The target was an AMP-binding protein from Chitinophaga sp. GbtcB8.

Target sequence, possibly a single domain: MLTYRQLDEHANRLAHYLQTKYSVGNGVLVGIFQERSEWQVISILGIMKAGAAYVPVDPAYPQERIRYILSDSDLRVLLDEAALSQFREELADYPVTALPRTLQPD

Starting nanobody, numbered sequentially along the chain: QVQLVESGGGLVQAGGSLRLSCAASGSISSYNVVGWYRQAPGKQRELVAAILLKDIIYYADSVKGRFTLSRDNAKNTVYLQMNSLKPEDTAVYYCNVQKSRAYWGQGTQVTVSS

Backbone model:
């Protein structure tokens, strides 16, 4: 079980990861396709900290409904279990500090 | 679908308090995220406080210990109690709820004079 501080630190790291790897920022949608867990909370918070919005995709939905949501939502990236596994392998590469309040586009 | 109406903003001296309210047109207990953002002139909108997955409360470091987020499910209303206000807290405050998509209120101005 993660403490509040650990959740916040992971969310900060995820926000940096999303920004760096996928150019996630203001106006961007990021999907969450995960079972319920602490990592779902980290994902939501990380997306919000990056200035983006998330789109929940419930794994229990029928596949046709999942396809519809994904096709309708214009997601920059989908945080599924594979994406989370990749992020967790790279976790130490990203800062635990919050993103700057003003972001510059590259 | 859901409509959000913020109230309670205004002008206050530094060290003072304000309580923001956000009335929702539907049940707030059904949303995965309920919270407040703020945007100062020339800045990105930033997350201030949120209730995540119905029971986890997050506060930005800049407001932790000074702001308190709460809700009244019977009134479909979210509150942000803001104490020990600083000029840096000056911003438009936006109520936000999120389930399958995000919904935003119109914003309420908070101005903290020194």
């Amino acid at each position: 079980m993660l403490t509040y501080r650990q959740l916040d630190e992971h969310a900060n790291r995820l926000a940096h990861y999303l920004q760096t790897k996928y150019s996630v920022g203001n106006g961007v949608l990021v999907g969450i396709f995960q079972e319920r867990s602490e990592w779902q909370v980290i994902s939501i918070l990380g997306i919000m900290k990056a200035g983006a919005a998330y789109v929940p995709v419930d794994p229990a939905y029928p596949q046709e409904r999942i396809r519809y949501i994904l096709s309708d939502s214009d997601l920059r990236v989908l945080l599924d279990e594979a994406a989370l596994s990749q992020f967790r392998e790279e976790l130490a590469d990203y800062p635990v500090t919050a993103l700057p309040r003003t972001l510059q586009p590259d | 679908q859901v409509q959000l109406v913020e109230s309670g903003g205004g002008l206050v001296q530094a060290g003072g308090s304000l309580r923001l309210s956000c009335a929702a047109s539907g049940s707030i207990s059904s949303y995965n995220v309920v919270g407040w953002y703020r945007q100062a002139p020339g800045k990105q909108r930033e997350l201030v406080a949120a209730i995540l997955l119905k029971d986890i409360i997050y506060y930005a470091d800049s407001v932790k210990g000074r702001f308190t987020l709460s809700r009244d499910n019977a009134k479909n209303t979210v509150y942000l109690q803001m104490n020990s206000l600083k000029p840096e807290d000056t911003a438009v405050y936006y109520c936000n709820v999120q389930k399958s998509r995000a919904y935003w209120g119109q914003g309420t101005q908070v101005t903290v004079s020194s």

All structures and effects on binding were computed, not measured.

The first design changed Tyr31 to Phe and Val33 to Ala in the nanobody's CDR1 and was predicted to bind far better. Neither residue at position 31 touched the target steadily. Ala33 kept valine's contact with target Met48 but not Tyr54, while binder Asn32 gained a backbone hydrogen bond to that tyrosine and packed against target Pro56. Alanine may have let the loop settle closer, though neither mutation was tested alone. This design became the parent.

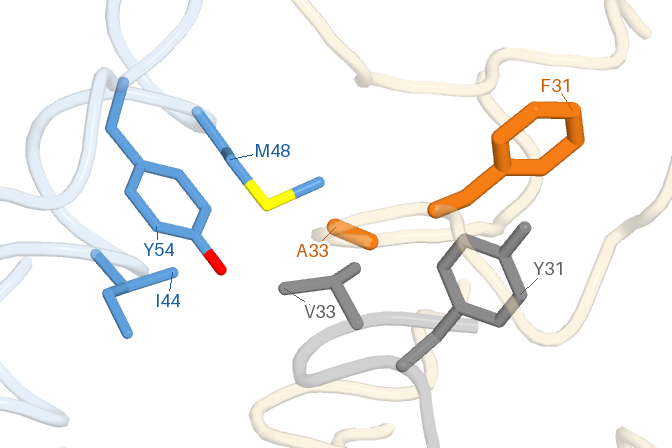
Val33 to Ala and Tyr31 to Phe, with old side chains gray, new ones orange, and target Ile44, Met48 and Tyr54 blue. Here and below, any dashes link polar atoms that lie close in one sampled model; the text counts only contacts that most of the models share.

Ala33 to Asp, combined with Tyr58 to Gln in CDR2, made predicted binding far worse. The parent's Tyr58 had lain against target Tyr4 and Leu45 and hydrogen-bonded to Asp8 and Lys49. The variant could not be placed reliably; losing that ring or putting a charge beside the target's nonpolar Met48 could have been responsible.

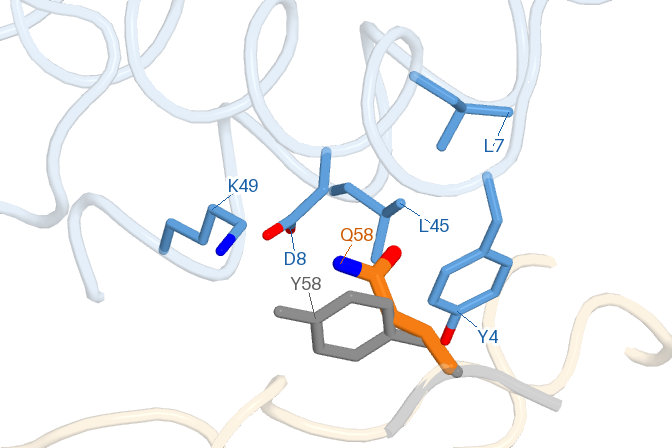
Tyr58 to Gln, overlaid on the parent's pose, with target Tyr4, Asp8, Leu45 and Lys49.

With Tyr58 to Asn alone, the nanobody was predicted to bind much worse. Asparagine hydrogen-bonded to target Tyr4 and Asp8 and still touched Leu45, but no longer reached Lys49. Its polar contacts apparently could not replace the packing of a larger side chain.

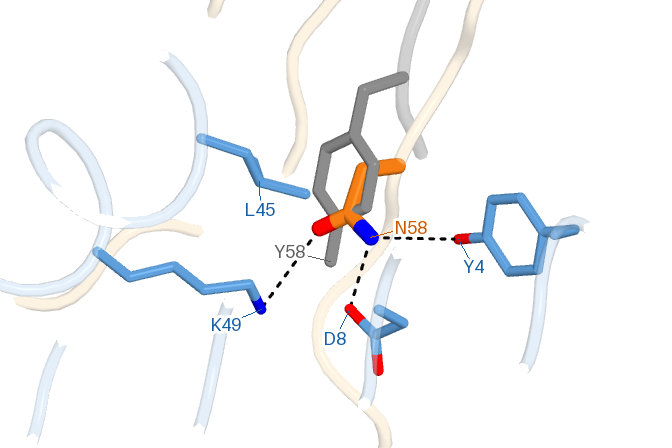
Tyr58 to Asn, with target Tyr4, Asp8, Leu45 and Lys49.

Mutating the neighboring Tyr59 to Trp gave worse predicted binding. Its backbone hydrogen bond to target Tyr4 survived, but binder Tyr58, Lys64 and Gln98 lost packing against target Asp8, Tyr4 and Met48, respectively. The bulkier ring may have disturbed the surrounding fit.

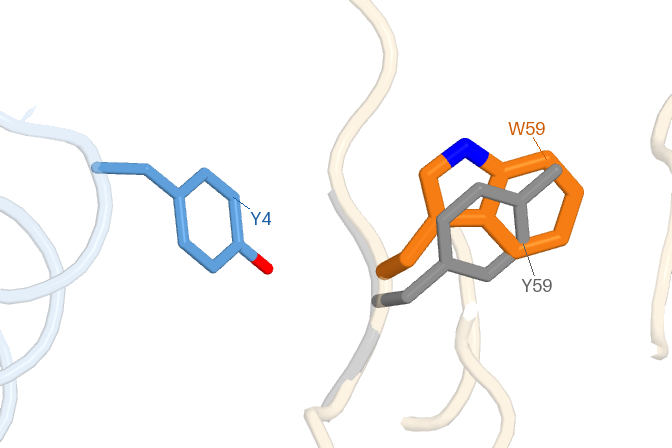
Tyr59 to Trp, with target Tyr4.

A design carrying Leu52 to Trp in CDR2 was predicted to bind far worse. Leucine had rested on a hydrophobic helix face formed by target Ile44, Leu45 and Met48. No dependable pose emerged with tryptophan, which was probably too large for the space.

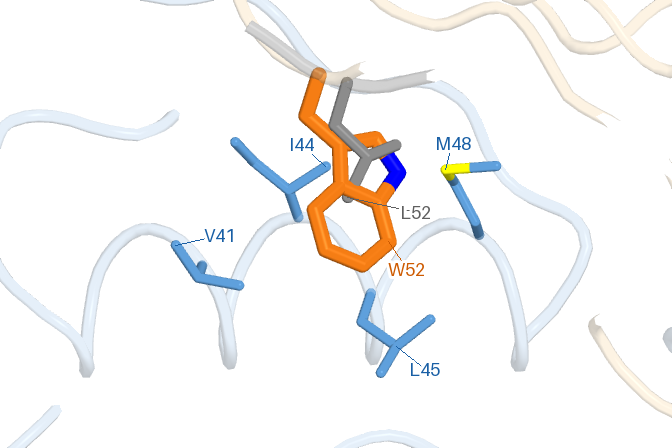
Leu52 to Trp, with target Val41, Ile44, Leu45 and Met48.

Pairing Ala33 to Ile with Ser100 to Gly in CDR3 left predicted binding much worse. Ile33 reached target Ile44 and Tyr54 as well as Met48, but binder Asn32 lost its backbone hydrogen bond to target Tyr54 and its contact with Pro56. Position 100 only grazed the target either way. Bulk at 33 may have displaced CDR1, although glycine's flexibility could also have mattered.

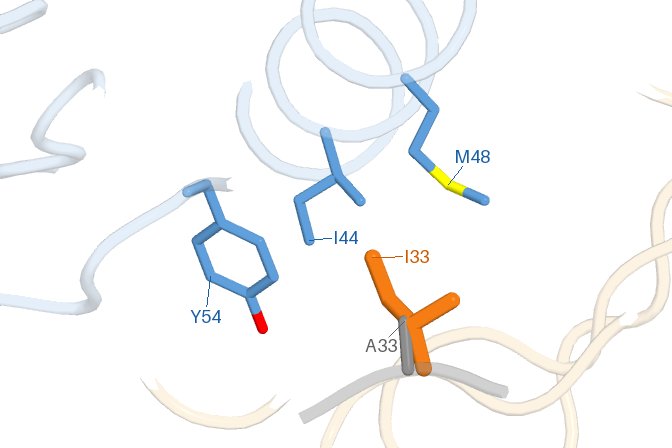
Ala33 to Ile, with target Ile44, Met48 and Tyr54.

Asn32 to Ser and Ser100 to Val together produced a design predicted to bind far worse. Ser32 hydrogen-bonded to target Tyr54, but lacked asparagine's backbone bond to it and its packing on Pro56. Val100 stayed peripheral, which hinted that the CDR1 mutation was the more costly.

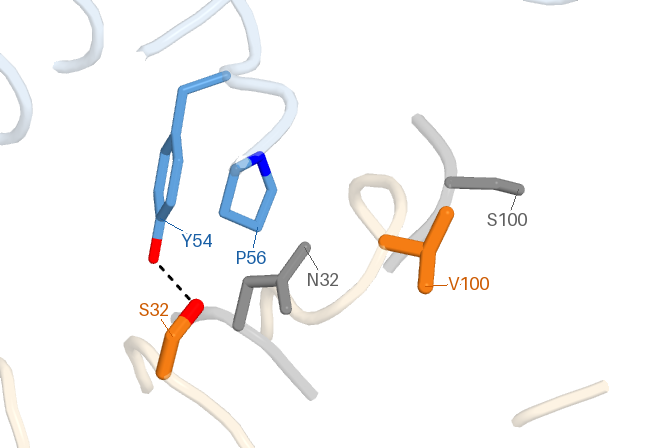
Asn32 to Ser and Ser100 to Val, with target Tyr54 and Pro56.

After mutation of Leu52 to Phe, the nanobody was predicted to bind better. The ring kept target Ile44 and Leu45 and exchanged Met48 for Val41, while binder Tyr58 stopped packing against target Asp8. A single flat ring plausibly covered this nonpolar surface well without tryptophan's bulk. Phe52 joined Phe31 and Ala33 in the parent.

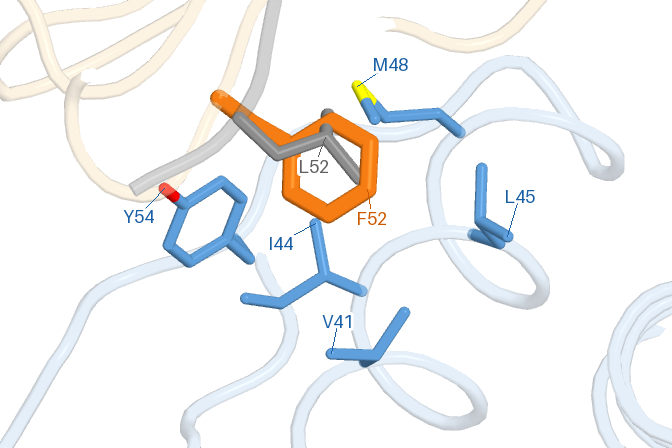
Leu52 to Phe, with target Val41, Ile44, Leu45 and Met48.

Phe52 to Asn, together with Arg101 to Leu in CDR3, gave far worse predicted binding, and the complex could not be modelled with confidence. Arg101 had only brushed target Leu29 and Ala53, so the likelier cause was a small polar residue facing the hydrophobic helix.

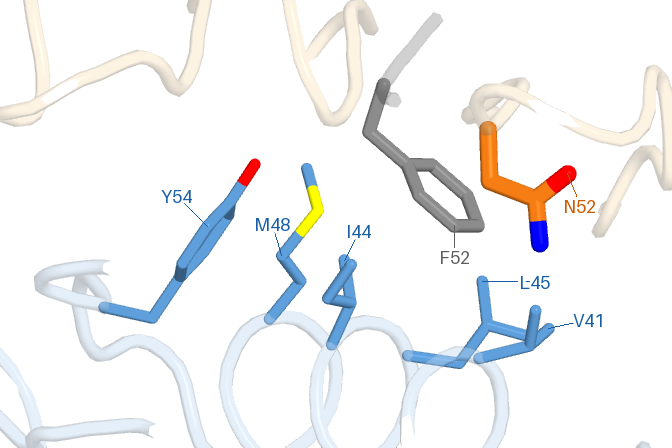
Phe52 to Asn, with target Val41, Ile44 and Leu45.

The design combining Phe52 to Leu and Leu53 to Ser was predicted to bind much worse. Leu52 touched target Val41 and Leu45 but not Ile44, and Ser53 made no lasting contact where leucine had met target Gln40 and Ile44. Undoing the earlier gain probably explained some of the drop, and disengaging position 53 the rest.

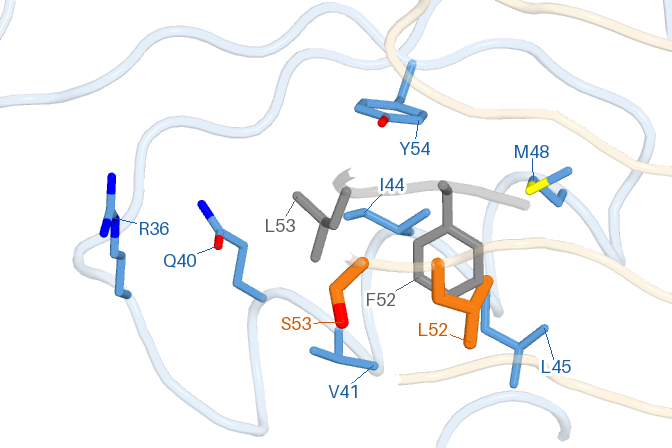
Phe52 to Leu and Leu53 to Ser, with target Gln40, Val41, Ile44 and Leu45.

Changing Ala102 to Phe in CDR3 made modelled binding far worse. Alanine had scarcely reached target Ala53, whereas the ring lay against Gly27, Ala52 and Ala53. These added contacts did not explain the result.

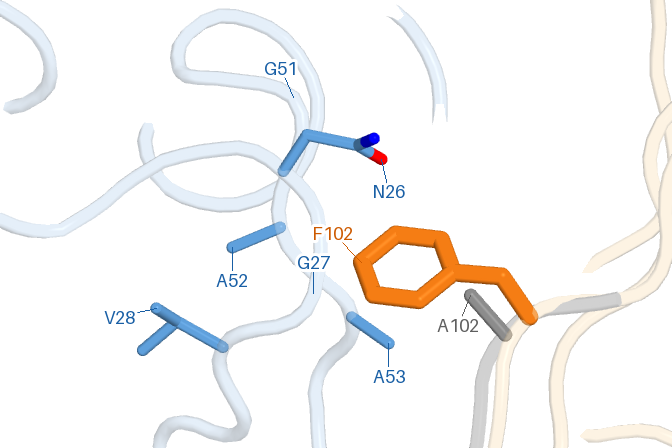
Ala102 to Phe, with target Gly27, Ala52 and Ala53.

Tyr58 to Asp yielded a nanobody predicted to bind far worse. In this parent, tyrosine had packed against target Leu45 and Lys49 and hydrogen-bonded to the lysine. The variant's pose was uncertain, but aspartate offered little nonpolar surface and might have been repelled by target Asp8.

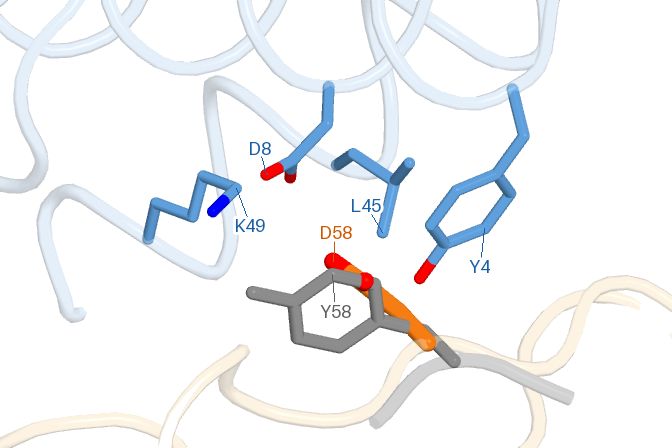
Tyr58 to Asp, overlaid on the parent's pose, with target Tyr4, Asp8, Leu45 and Lys49.

With Phe52 to His and Tyr59 to Leu, predicted binding was much worse. The nanobody shifted, His52 retained only target Ile44, and position 59 lost its backbone hydrogen bond to target Tyr4. Histidine's more polar ring probably suited the helix poorly, though the two effects could not be separated.

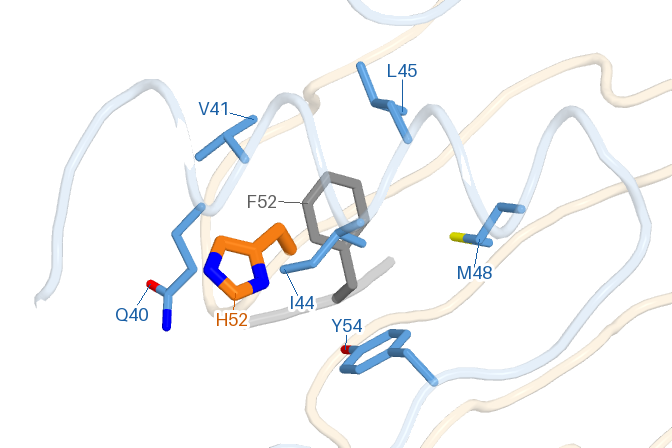
Phe52 to His, with target Val41, Ile44 and Leu45.

A design with Gln98 to Tyr in CDR3 was predicted to bind far worse. Glutamine had hydrogen-bonded to the backbone of target Ala52 and Tyr54; tyrosine instead met target Met48 in a different binding pose. An amide can both donate and accept hydrogen bonds along a strand, a fit the rigid ring presumably could not copy.

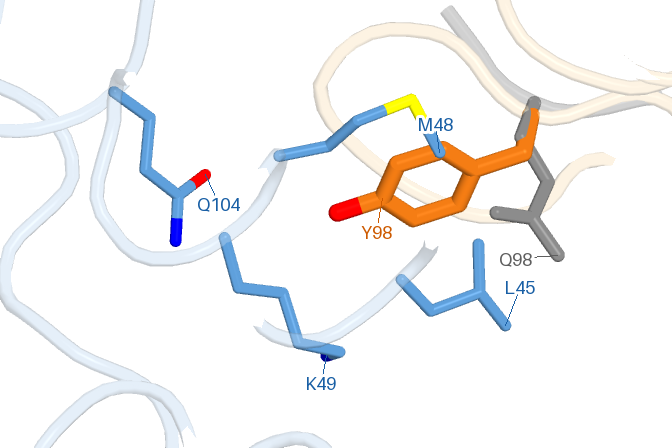
Gln98 to Tyr, with the parent overlaid on the new pose and target Leu45, Met48, Lys49 and Gln104.

Leu53 to Asp and Tyr58 to Ile together gave a design predicted to bind better. Asp53 traded leucine's packing on target Gln40 and Ile44 for hydrogen bonds to Gln40 and Tyr54. Ile58 lay against target Tyr4 and Val41 rather than Leu45 and Lys49. The pose shifted, with binder framework residues Tyr37 and Leu47 losing contacts to target Met48, and Tyr37 and Gln39 engaging target Leu103 and Gln104. Both new side chains seemed to find chemically suitable partners, so neither could be credited alone. Both entered the parent.

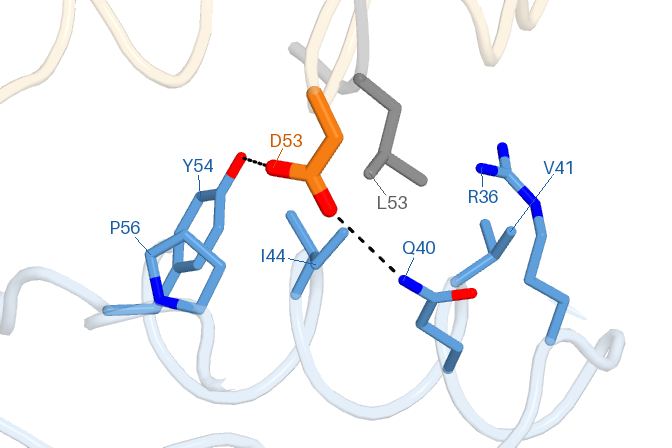
Leu53 to Asp, with target Gln40, Ile44 and Tyr54.

Phe52 to Ile made predicted binding far worse. Of the ring's target partners Ile44, Leu45 and Met48, isoleucine kept only Ile44, and binder Gln44 lost its hold on target Leu99, Pro100 and Thr102. A new salt bridge from Asp53 to target Arg36 did not compensate. Position 52 apparently needed shape and reach as well as hydrophobicity.

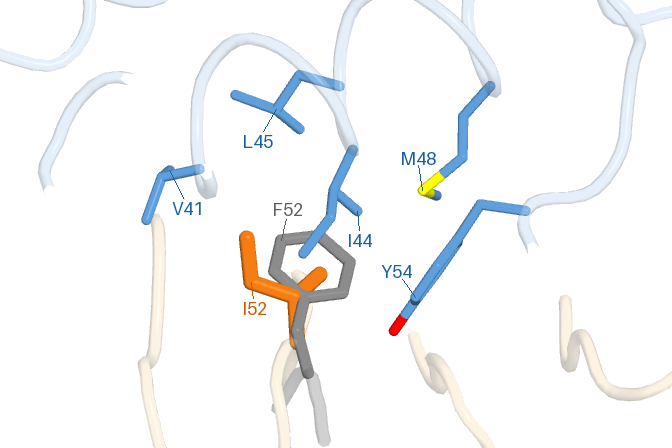
Phe52 to Ile, with target Ile44, Leu45 and Met48.

The best design overall carried Tyr31 to Phe, Val33 to Ala, Leu52 to Phe, Leu53 to Asp and Tyr58 to Ile. It was predicted to bind far better than the starting nanobody, with a confidently modelled interface.

Final sequence: QVQLVESGGGLVQAGGSLRLSCAASGSISSFNAVGWYRQAPGKQRELVAAIFDKDIIIYADSVKGRFTLSRDNAKNTVYLQMNSLKPEDTAVYYCNVQKSRAYWGQGTQVTVSS

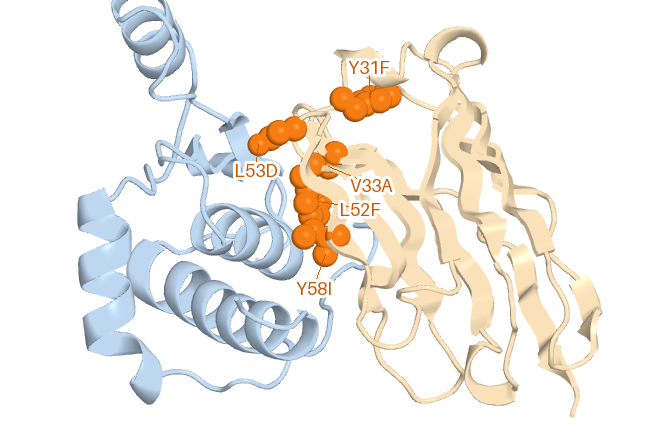
The final complex, with the target pale blue, the nanobody pale orange and the mutated side chains as orange spheres.

The predictions favored a binder that covered the target's Ile44, Leu45 and Met48 with phenylalanine at position 52 and hydrogen-bonded to the target's Tyr54 backbone through the amides of Asn32 and Gln98. They also favored a small Ala33, introduced alongside Phe31, and the pairing of a hydrogen-bonding Asp53 with a nonpolar Ile58. Around this core, binder Asp55 formed a salt bridge with target Arg36, and the framework held target Tyr4 and the loop around Leu103. Choices to avoid were tryptophan or isoleucine at 52, short polar residues at 58, and larger aromatic rings at 59, 98 or 102. Paired mutations also argued, less directly, against polar residues at 52, bulk or charge at 33, and serine at 32 or 53.